# Substitutions in a nanobody directed at a fungal REM-1 domain

A methionine, flanked by tyrosines and bordered by charged residues, sat at the heart of the helical site examined here. The target was the REM-1 domain of a protein kinase C-like protein from Cochliobolus heterostrophus. All structures and changes in binding were predicted computationally, and none was measured experimentally.

Target sequence: KYDTPHLGPRIQLMLTQLEFKLSVEKQYKDGIEKMVRLYQMEGDRKSKQDAEAKRIESNQKIQLLKHSLKRYEDLHVD

Starting nanobody sequence: ELQLVESGGGLVQAGGSLTVSCAASGRTISGYALGWSRQAPGKERELVAGISGGGVTLYADSVKGRFTISRDNAKNTLYLQMNSLKPEDTAMYYCAAMGIVKLRGGETKLDFYWGQGTQVTVSG

Backbone model:
């Protein structure tokens, strides 16, 4: 057996990095939701709206990271 | 730049009390919303408590009346006092700091930092 030495490990490293980024972004989303609740409790409508916008951006980033993971998983077919 | 280090975890008997701390360095926690989350094995990370820059607090229903979050901006430290501990409170406890900052050009950025966690184990 011979391995495809630089392609396989590099794709696997990228998959690991994307999974880590996705995990981090999910934690960001959870934190933003907490911040939204705190601003609502303070009655700070402007800060709540800003935080809600960041939550939407975080959701979009999560979807992009999931898409990127699938593309790299599909490349790891040989 | 903001670095958070949790401490004070350990083994505690059910019904006991424990305080966990989160020391911040690199910049001041003033202006950040702060919070504690926890993750038990095999479970999703969940919010435990939060405190705004203005001192408004929130708690998960499962810990209301038993846990108290507080902040000391002068010492750059966040605290969670845990009383009447139950085995269900066993988890890795994480602190976090969050804020929205304005960038040049009028855009905004989410600052979000968290630590590596401190283990709390409640036996009995």

In the starting model, the nanobody's CDR3 placed Met98 and Ile100 against target Met35, and Leu110 against target Tyr28 and Ile32. CDR2 met target Leu38, Met41 and Glu42, while framework residues reached target Gln27, Tyr28 and Lys34. Each mutant was built on and compared with the working design, the best sequence up to that point.

## 1. Ala33Ile

Ala33Ile, in CDR1, was predicted to improve binding. Alanine had only grazed target Leu38, whereas isoleucine packed against target Met35, Leu38 and Tyr39, probably filling spare room over this hydrophobic patch. Binder Leu110 also gained contact with target Met35, and binder Phe112 with target Gly31. The mutant became the working design.

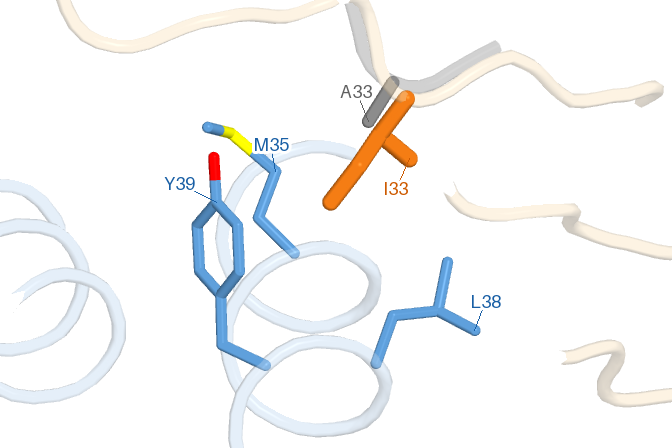
Ala33Ile beside target Met35, Leu38 and Tyr39, with the old side chain in gray, the new one in orange and target residues in blue. Throughout, dashed lines are the polar contacts of just the one model drawn; the text goes by what most predictions agree on, which may be fewer bonds.

## 2. Leu58Val + Thr108Val + Leu110Trp

Leu58Val + Thr108Val + Leu110Trp was predicted to impair binding severely and was discarded. Beforehand, binder Leu58 had rested on target Leu38 and Met41, Thr108 had hydrogen-bonded to target Lys54, and Leu110 had lain against target Ile32 and Met35. The mutant could not be placed reliably on the target, so its contacts were unknown. Loss of the threonine hydroxyl, the bulk of tryptophan or the shorter reach at position 58 could each have contributed.

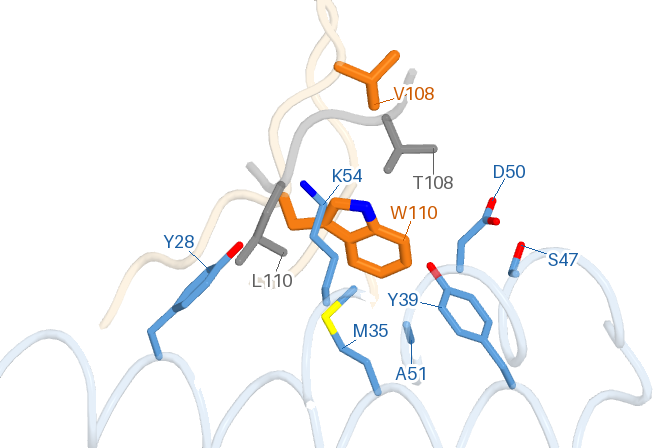
Leu110Trp and Thr108Val, with target residues including Tyr28, Met35, Asp50 and Lys54.

## 3. Gly54Lys + Val56Thr + Ile100Leu + Glu107Ala

Together, Gly54Lys + Val56Thr + Ile100Leu + Glu107Ala gave a slight predicted improvement in binding. In CDR2, the new lysine packed against target Glu42, replacing glycine's backbone hydrogen bond. Binder Thr56 kept valine's contacts with target Met41 and Glu42, added a hydrogen bond to the latter and reached target Leu38. In CDR3, Leu100 retained target Met35, Asp50 and Ala51 and extended to Tyr39 and Ser47. Binder position 107 had no stable contact in either form. The added contacts plausibly helped, although no substitution was isolated, and all four were carried forward.

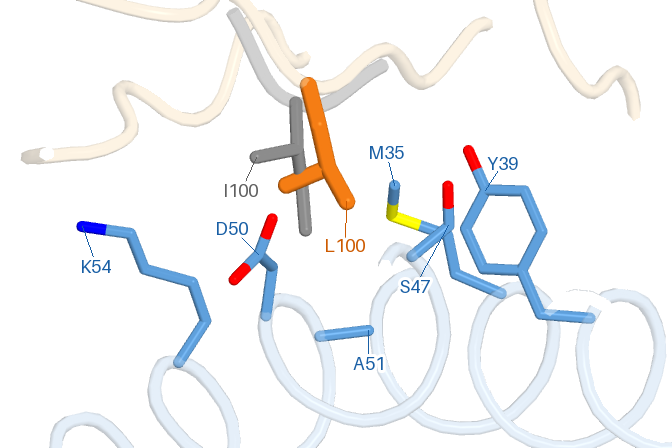
Ile100Leu, with target Met35, Tyr39, Ser47, Asp50, Ala51 and Lys54.

## 4. Leu110Phe

Leu110Phe, in CDR3, was predicted to impair binding and was not kept. Phenylalanine touched target Ile32, Met35 and Lys54, just as leucine had. In the binder framework, however, Ser37 lost its hydrogen bonds to target Asp30 and Lys34, and Arg45 its packing against target Gln27. The larger, rigid ring may have shifted how the nanobody sat on the helices.

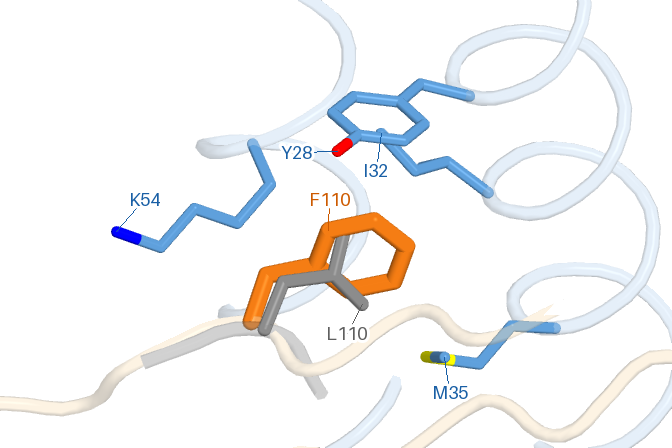
Leu110Phe, with target Tyr28, Ile32, Met35 and Lys54.

## 5. Gly99Arg + Gly105Ser + Lys109Glu

With Gly99Arg + Gly105Ser + Lys109Glu, all in CDR3, binding was predicted to improve slightly. Binder Lys109 had scarcely met target Lys54, whereas glutamate formed a salt bridge with it. Binder position 99 still only brushed target Met35, and position 105 remained without a steady partner. The charge reversal was the likeliest explanation, though it was not tested alone. All three substitutions entered the working design.

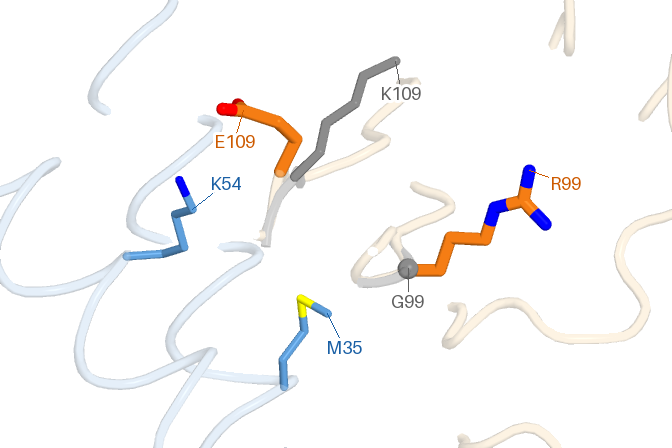
Lys109Glu and Gly99Arg, with target Met35 and Lys54.

## 6. Arg99Gln + Val101Phe + Leu103Asp

Arg99Gln + Val101Phe + Leu103Asp left predicted binding essentially unchanged. Glutamine, like arginine, made marginal contact with target Met35, and CDR3 positions 101 and 103 had no lasting contact before or after, which probably explained the tolerance. Some polar framework contacts disappeared without evident cost, including the salt bridge from binder Glu44 to target Lys26. The working design was retained.

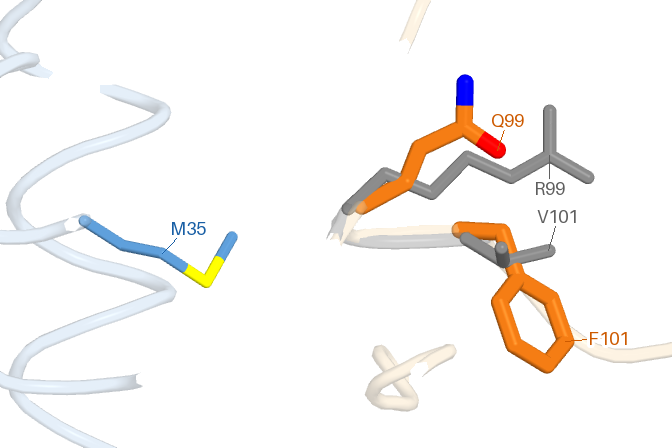
Arg99Gln and Val101Phe, with target Met35.

## 7. Thr56Ile + Thr57Ile + Leu100Phe

No appreciable change in binding was predicted for Thr56Ile + Thr57Ile + Leu100Phe, which was not adopted. Binder Ile56 gave up the hydrogen bond to target Glu42 and the contact with target Leu38, while position 57 stayed peripheral. Binder Phe100 kept most of leucine's partners, exchanging target Ser47 for Lys54. An aromatic ring thus appeared to fit here, although gains and losses among the substitutions might have cancelled.

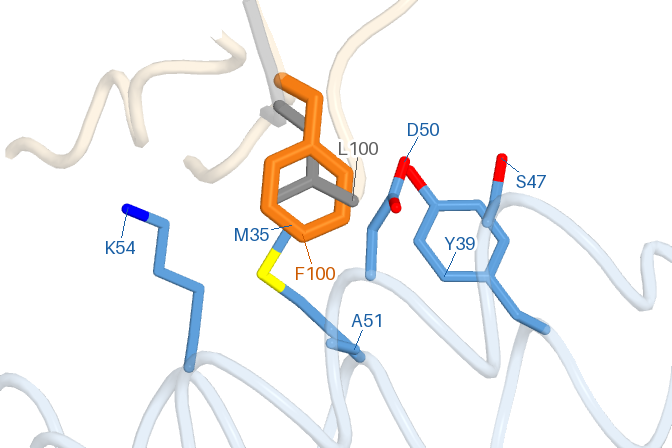
Leu100Phe, with target Met35, Tyr39, Ser47, Asp50, Ala51 and Lys54.

## 8. Gly50Tyr + Thr56Ile + Leu100Met

The combination Gly50Tyr + Thr56Ile + Leu100Met was predicted to impair binding and was set aside. In CDR2, Tyr50 pressed against target Lys34, which glycine had hardly reached, and Ile56 again lacked the hydrogen bond to target Glu42. Binder Met100 lost target Tyr39, Ser47 and Asp50 while gaining target Lys54. The hydrogen bonds from binder Ser37 to target Asp30 and Lys34 also vanished. Either crowding by tyrosine or poorer coverage by methionine could have been responsible.

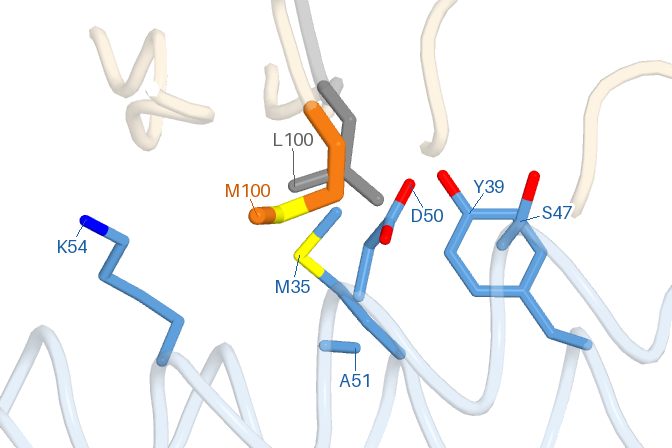
Leu100Met, with target Met35, Tyr39, Ser47, Asp50, Ala51 and Lys54.

## 9. Ile33Met + Ser52Asn + Met98Phe

Ile33Met + Ser52Asn + Met98Phe was predicted to impair binding greatly, and the working design stood. Binder Met33 kept isoleucine's partners, and Asn52 preserved the hydrogen bond to target Glu42. Binder Phe98 stayed on target Met35 but traded Gly31 for Lys34, and framework hydrogen bonds to target Gln27 and Asp30 were lost. A ring may have suited the helix surface around target Gly31 less well than flexible methionine, but the contacts did not explain the size of the effect.

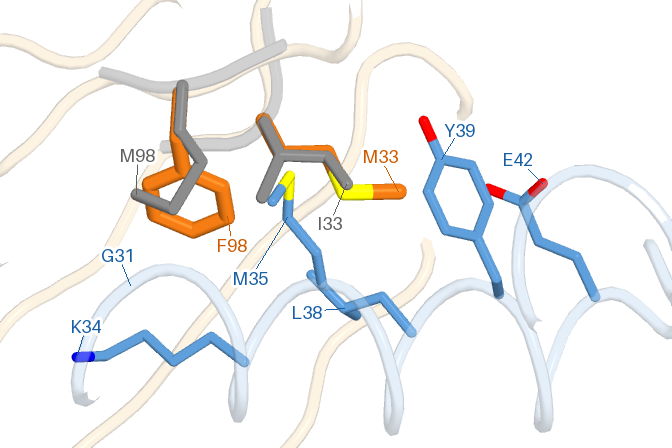
Ile33Met and Met98Phe, with target Gly31, Lys34, Met35, Leu38, Tyr39 and Glu42.

## 10. Ser52Phe + Met98Phe + Leu100Lys + Thr108Ser

For Ser52Phe + Met98Phe + Leu100Lys + Thr108Ser, the predicted impairment of binding was large. Binder Phe52 replaced the hydrogen bond to target Glu42 with packing against target Leu38, Tyr39 and Glu42, and Phe98 spread onto target Lys34 and Leu38. Binder Lys100 exchanged leucine's packing for a hydrogen bond to target Ser47 and a salt bridge with target Asp50, to which binder Ser108 added a hydrogen bond.

Meanwhile, binder Ile33 lost contact with target Met35 and Leu38. The rings may have displaced it, and the new polar contacts apparently did not compensate. The mutant was rejected.

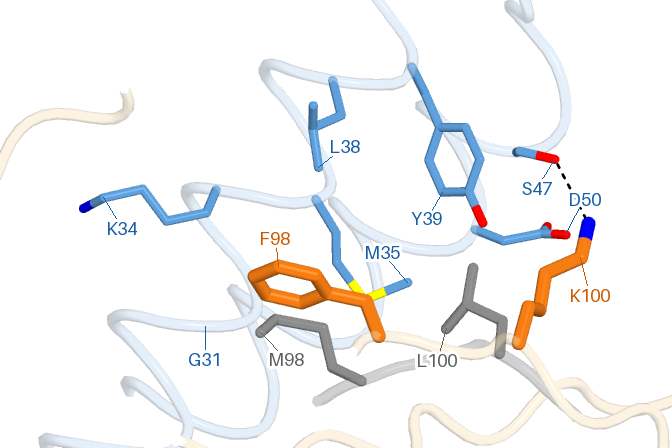
Leu100Lys and Met98Phe, with target residues including Gly31, Met35, Leu38, Ser47 and Asp50.

## 11. Arg99Gly + Leu100Ile + Glu109Lys

Arg99Gly + Leu100Ile + Glu109Lys, which restored three starting residues, was predicted to impair binding. Binder Ile100 fell short of target Tyr39 and Ser47, Lys109 forfeited the salt bridge with target Lys54, and position 99 remained marginal. This supported a role for binder Leu100, Glu109 or both, without separating them. The reversions were not kept.

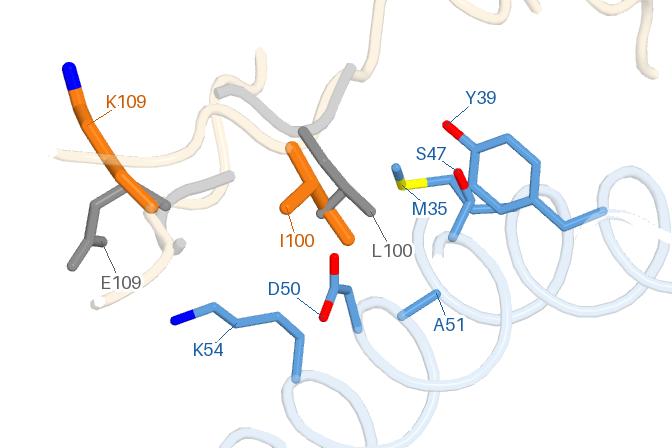
Leu100Ile and Glu109Lys, with target Met35, Tyr39, Ser47, Asp50, Ala51 and Lys54.

## 12. Thr56Leu + Thr57Leu + Leu110Phe

Introducing Thr56Leu + Thr57Leu + Leu110Phe was predicted to impair binding, so the working design stayed in place. Binder Leu56 lost target Leu38 and the hydrogen bond to target Glu42, while Leu57 remained at the fringe. Binder Phe110 matched leucine's contacts with target Tyr28, Ile32 and Met35, yet binder Ser37 again lost its bond to target Asp30. Given its effect alone in mutant 4, Leu110Phe probably contributed.

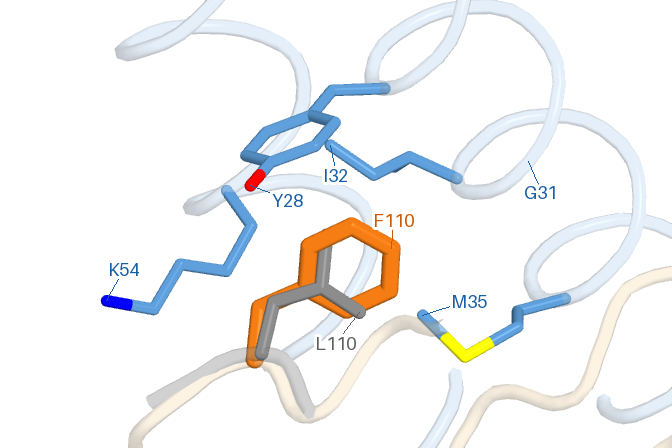
Leu110Phe, with target Tyr28, Gly31, Ile32, Met35 and Lys54.

## 13. Thr28Ser + Arg99Met + Leu103Asp + Ala107Glu

Thr28Ser + Arg99Met + Leu103Asp + Ala107Glu was predicted to be roughly neutral for binding and was not carried forward. Binder positions 28 (CDR1), 103 and 107 (CDR3) lacked stable target contacts in either form, and Met99 only skimmed target Met35, as arginine had. These side chains seemed to lie outside the functional interface.

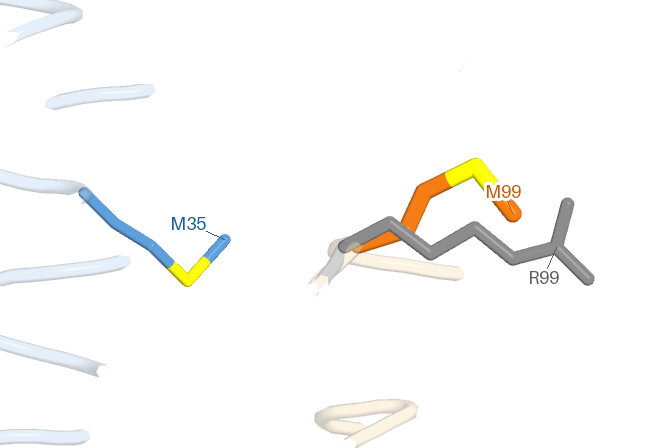
Arg99Met, with target Met35.

## 14. Leu100Asn

On its own, Leu100Asn was predicted to impair binding. Leucine had nestled among target Met35, Tyr39, Ser47, Asp50 and Ala51, whereas asparagine made only glancing contact with them. Its amide, although branched much like leucine, is smaller and polar, and presumably filled this recess poorly while being more costly to remove from water. Leucine was retained.

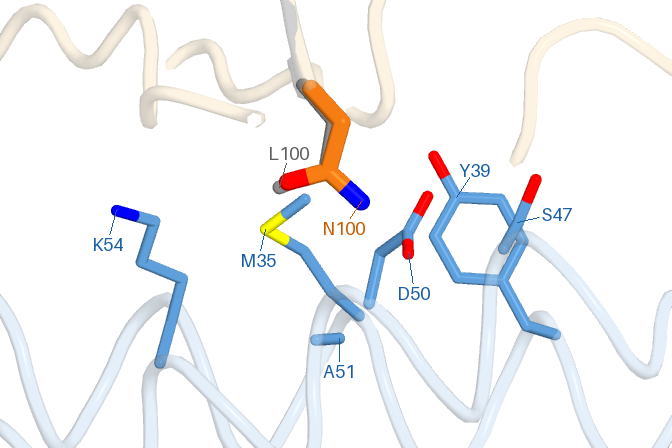
Leu100Asn, with target Met35, Tyr39, Ser47, Asp50, Ala51 and Lys54.

## 15. Arg104Ser

After Arg104Ser, in CDR3, predicted binding remained about the same. Neither side chain engaged the target consistently. Elsewhere, binder Lys102 no longer lay near the like-charged target Lys46, and binder Leu110 lost contact with target Tyr28, with no evident net effect. The substitution was not adopted.

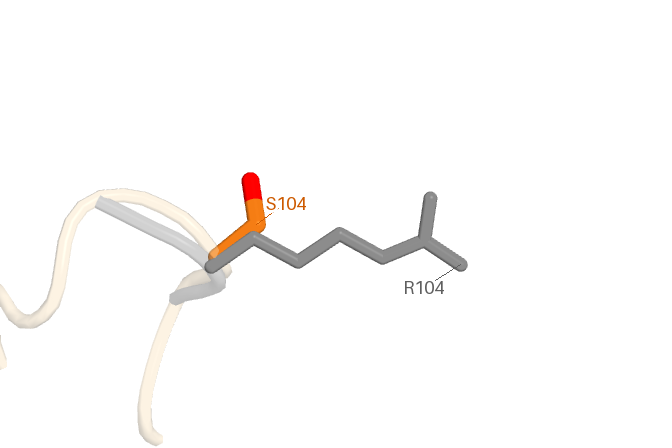
Arg104Ser, with no target residue near enough to be drawn.

## Final design and preferences of the target

The best design was mutant 5, which carried Ala33Ile + Gly54Lys + Val56Thr + Gly99Arg + Ile100Leu + Gly105Ser + Glu107Ala + Lys109Glu. It was predicted to bind far better than the starting nanobody, and its interface was modelled with moderate confidence.

Final sequence: ELQLVESGGGLVQAGGSLTVSCAASGRTISGYILGWSRQAPGKERELVAGISGKGTTLYADSVKGRFTISRDNAKNTLYLQMNSLKPEDTAMYYCAAMRLVKLRSGATELDFYWGQGTQVTVSG

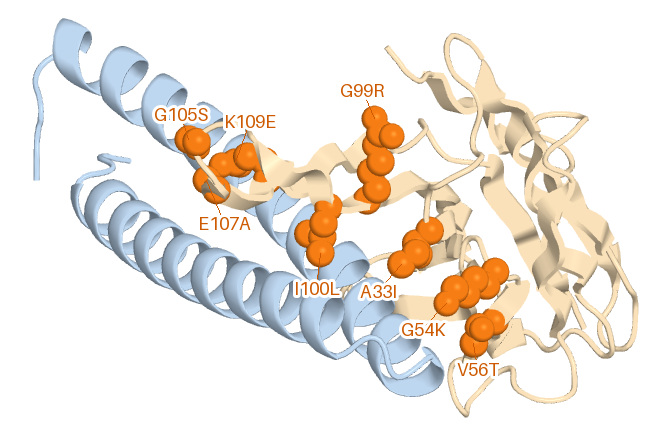
The whole final complex, with the target in pale blue, the binder in pale orange and side chains that differ from the start as orange spheres.

The predictions favored medium-sized hydrophobic side chains around target Met35, supplied by binder Ile33, Met98, Leu100 and Leu110. Single substitutions gave the firmest evidence, favoring isoleucine over alanine at 33, leucine over asparagine at 100 and leucine over phenylalanine at 110. Binder Phe112 and Trp114 covered target Gln27 and Tyr28 but were never varied.

Around this core, the favored designs offered complementary polar groups: the hydroxyls of binder Ser52 and Thr56 for target Glu42, binder Glu109 and the Thr108 backbone for target Lys54, and framework Ser37 for target Asp30 and Lys34. None of these was tested in isolation. Binder positions 28, 99, 101, 103, 104 and 107 tolerated change.

The predictions argued against aromatic residues at binder position 110 and polar or charged residues at 100, where phenylalanine appeared acceptable. Rings at binder positions 50, 52 and 98 were also disfavored, though only in combined mutants. Overall, they favored filling the hydrophobic surface without adding bulk that disturbed the contacts around it.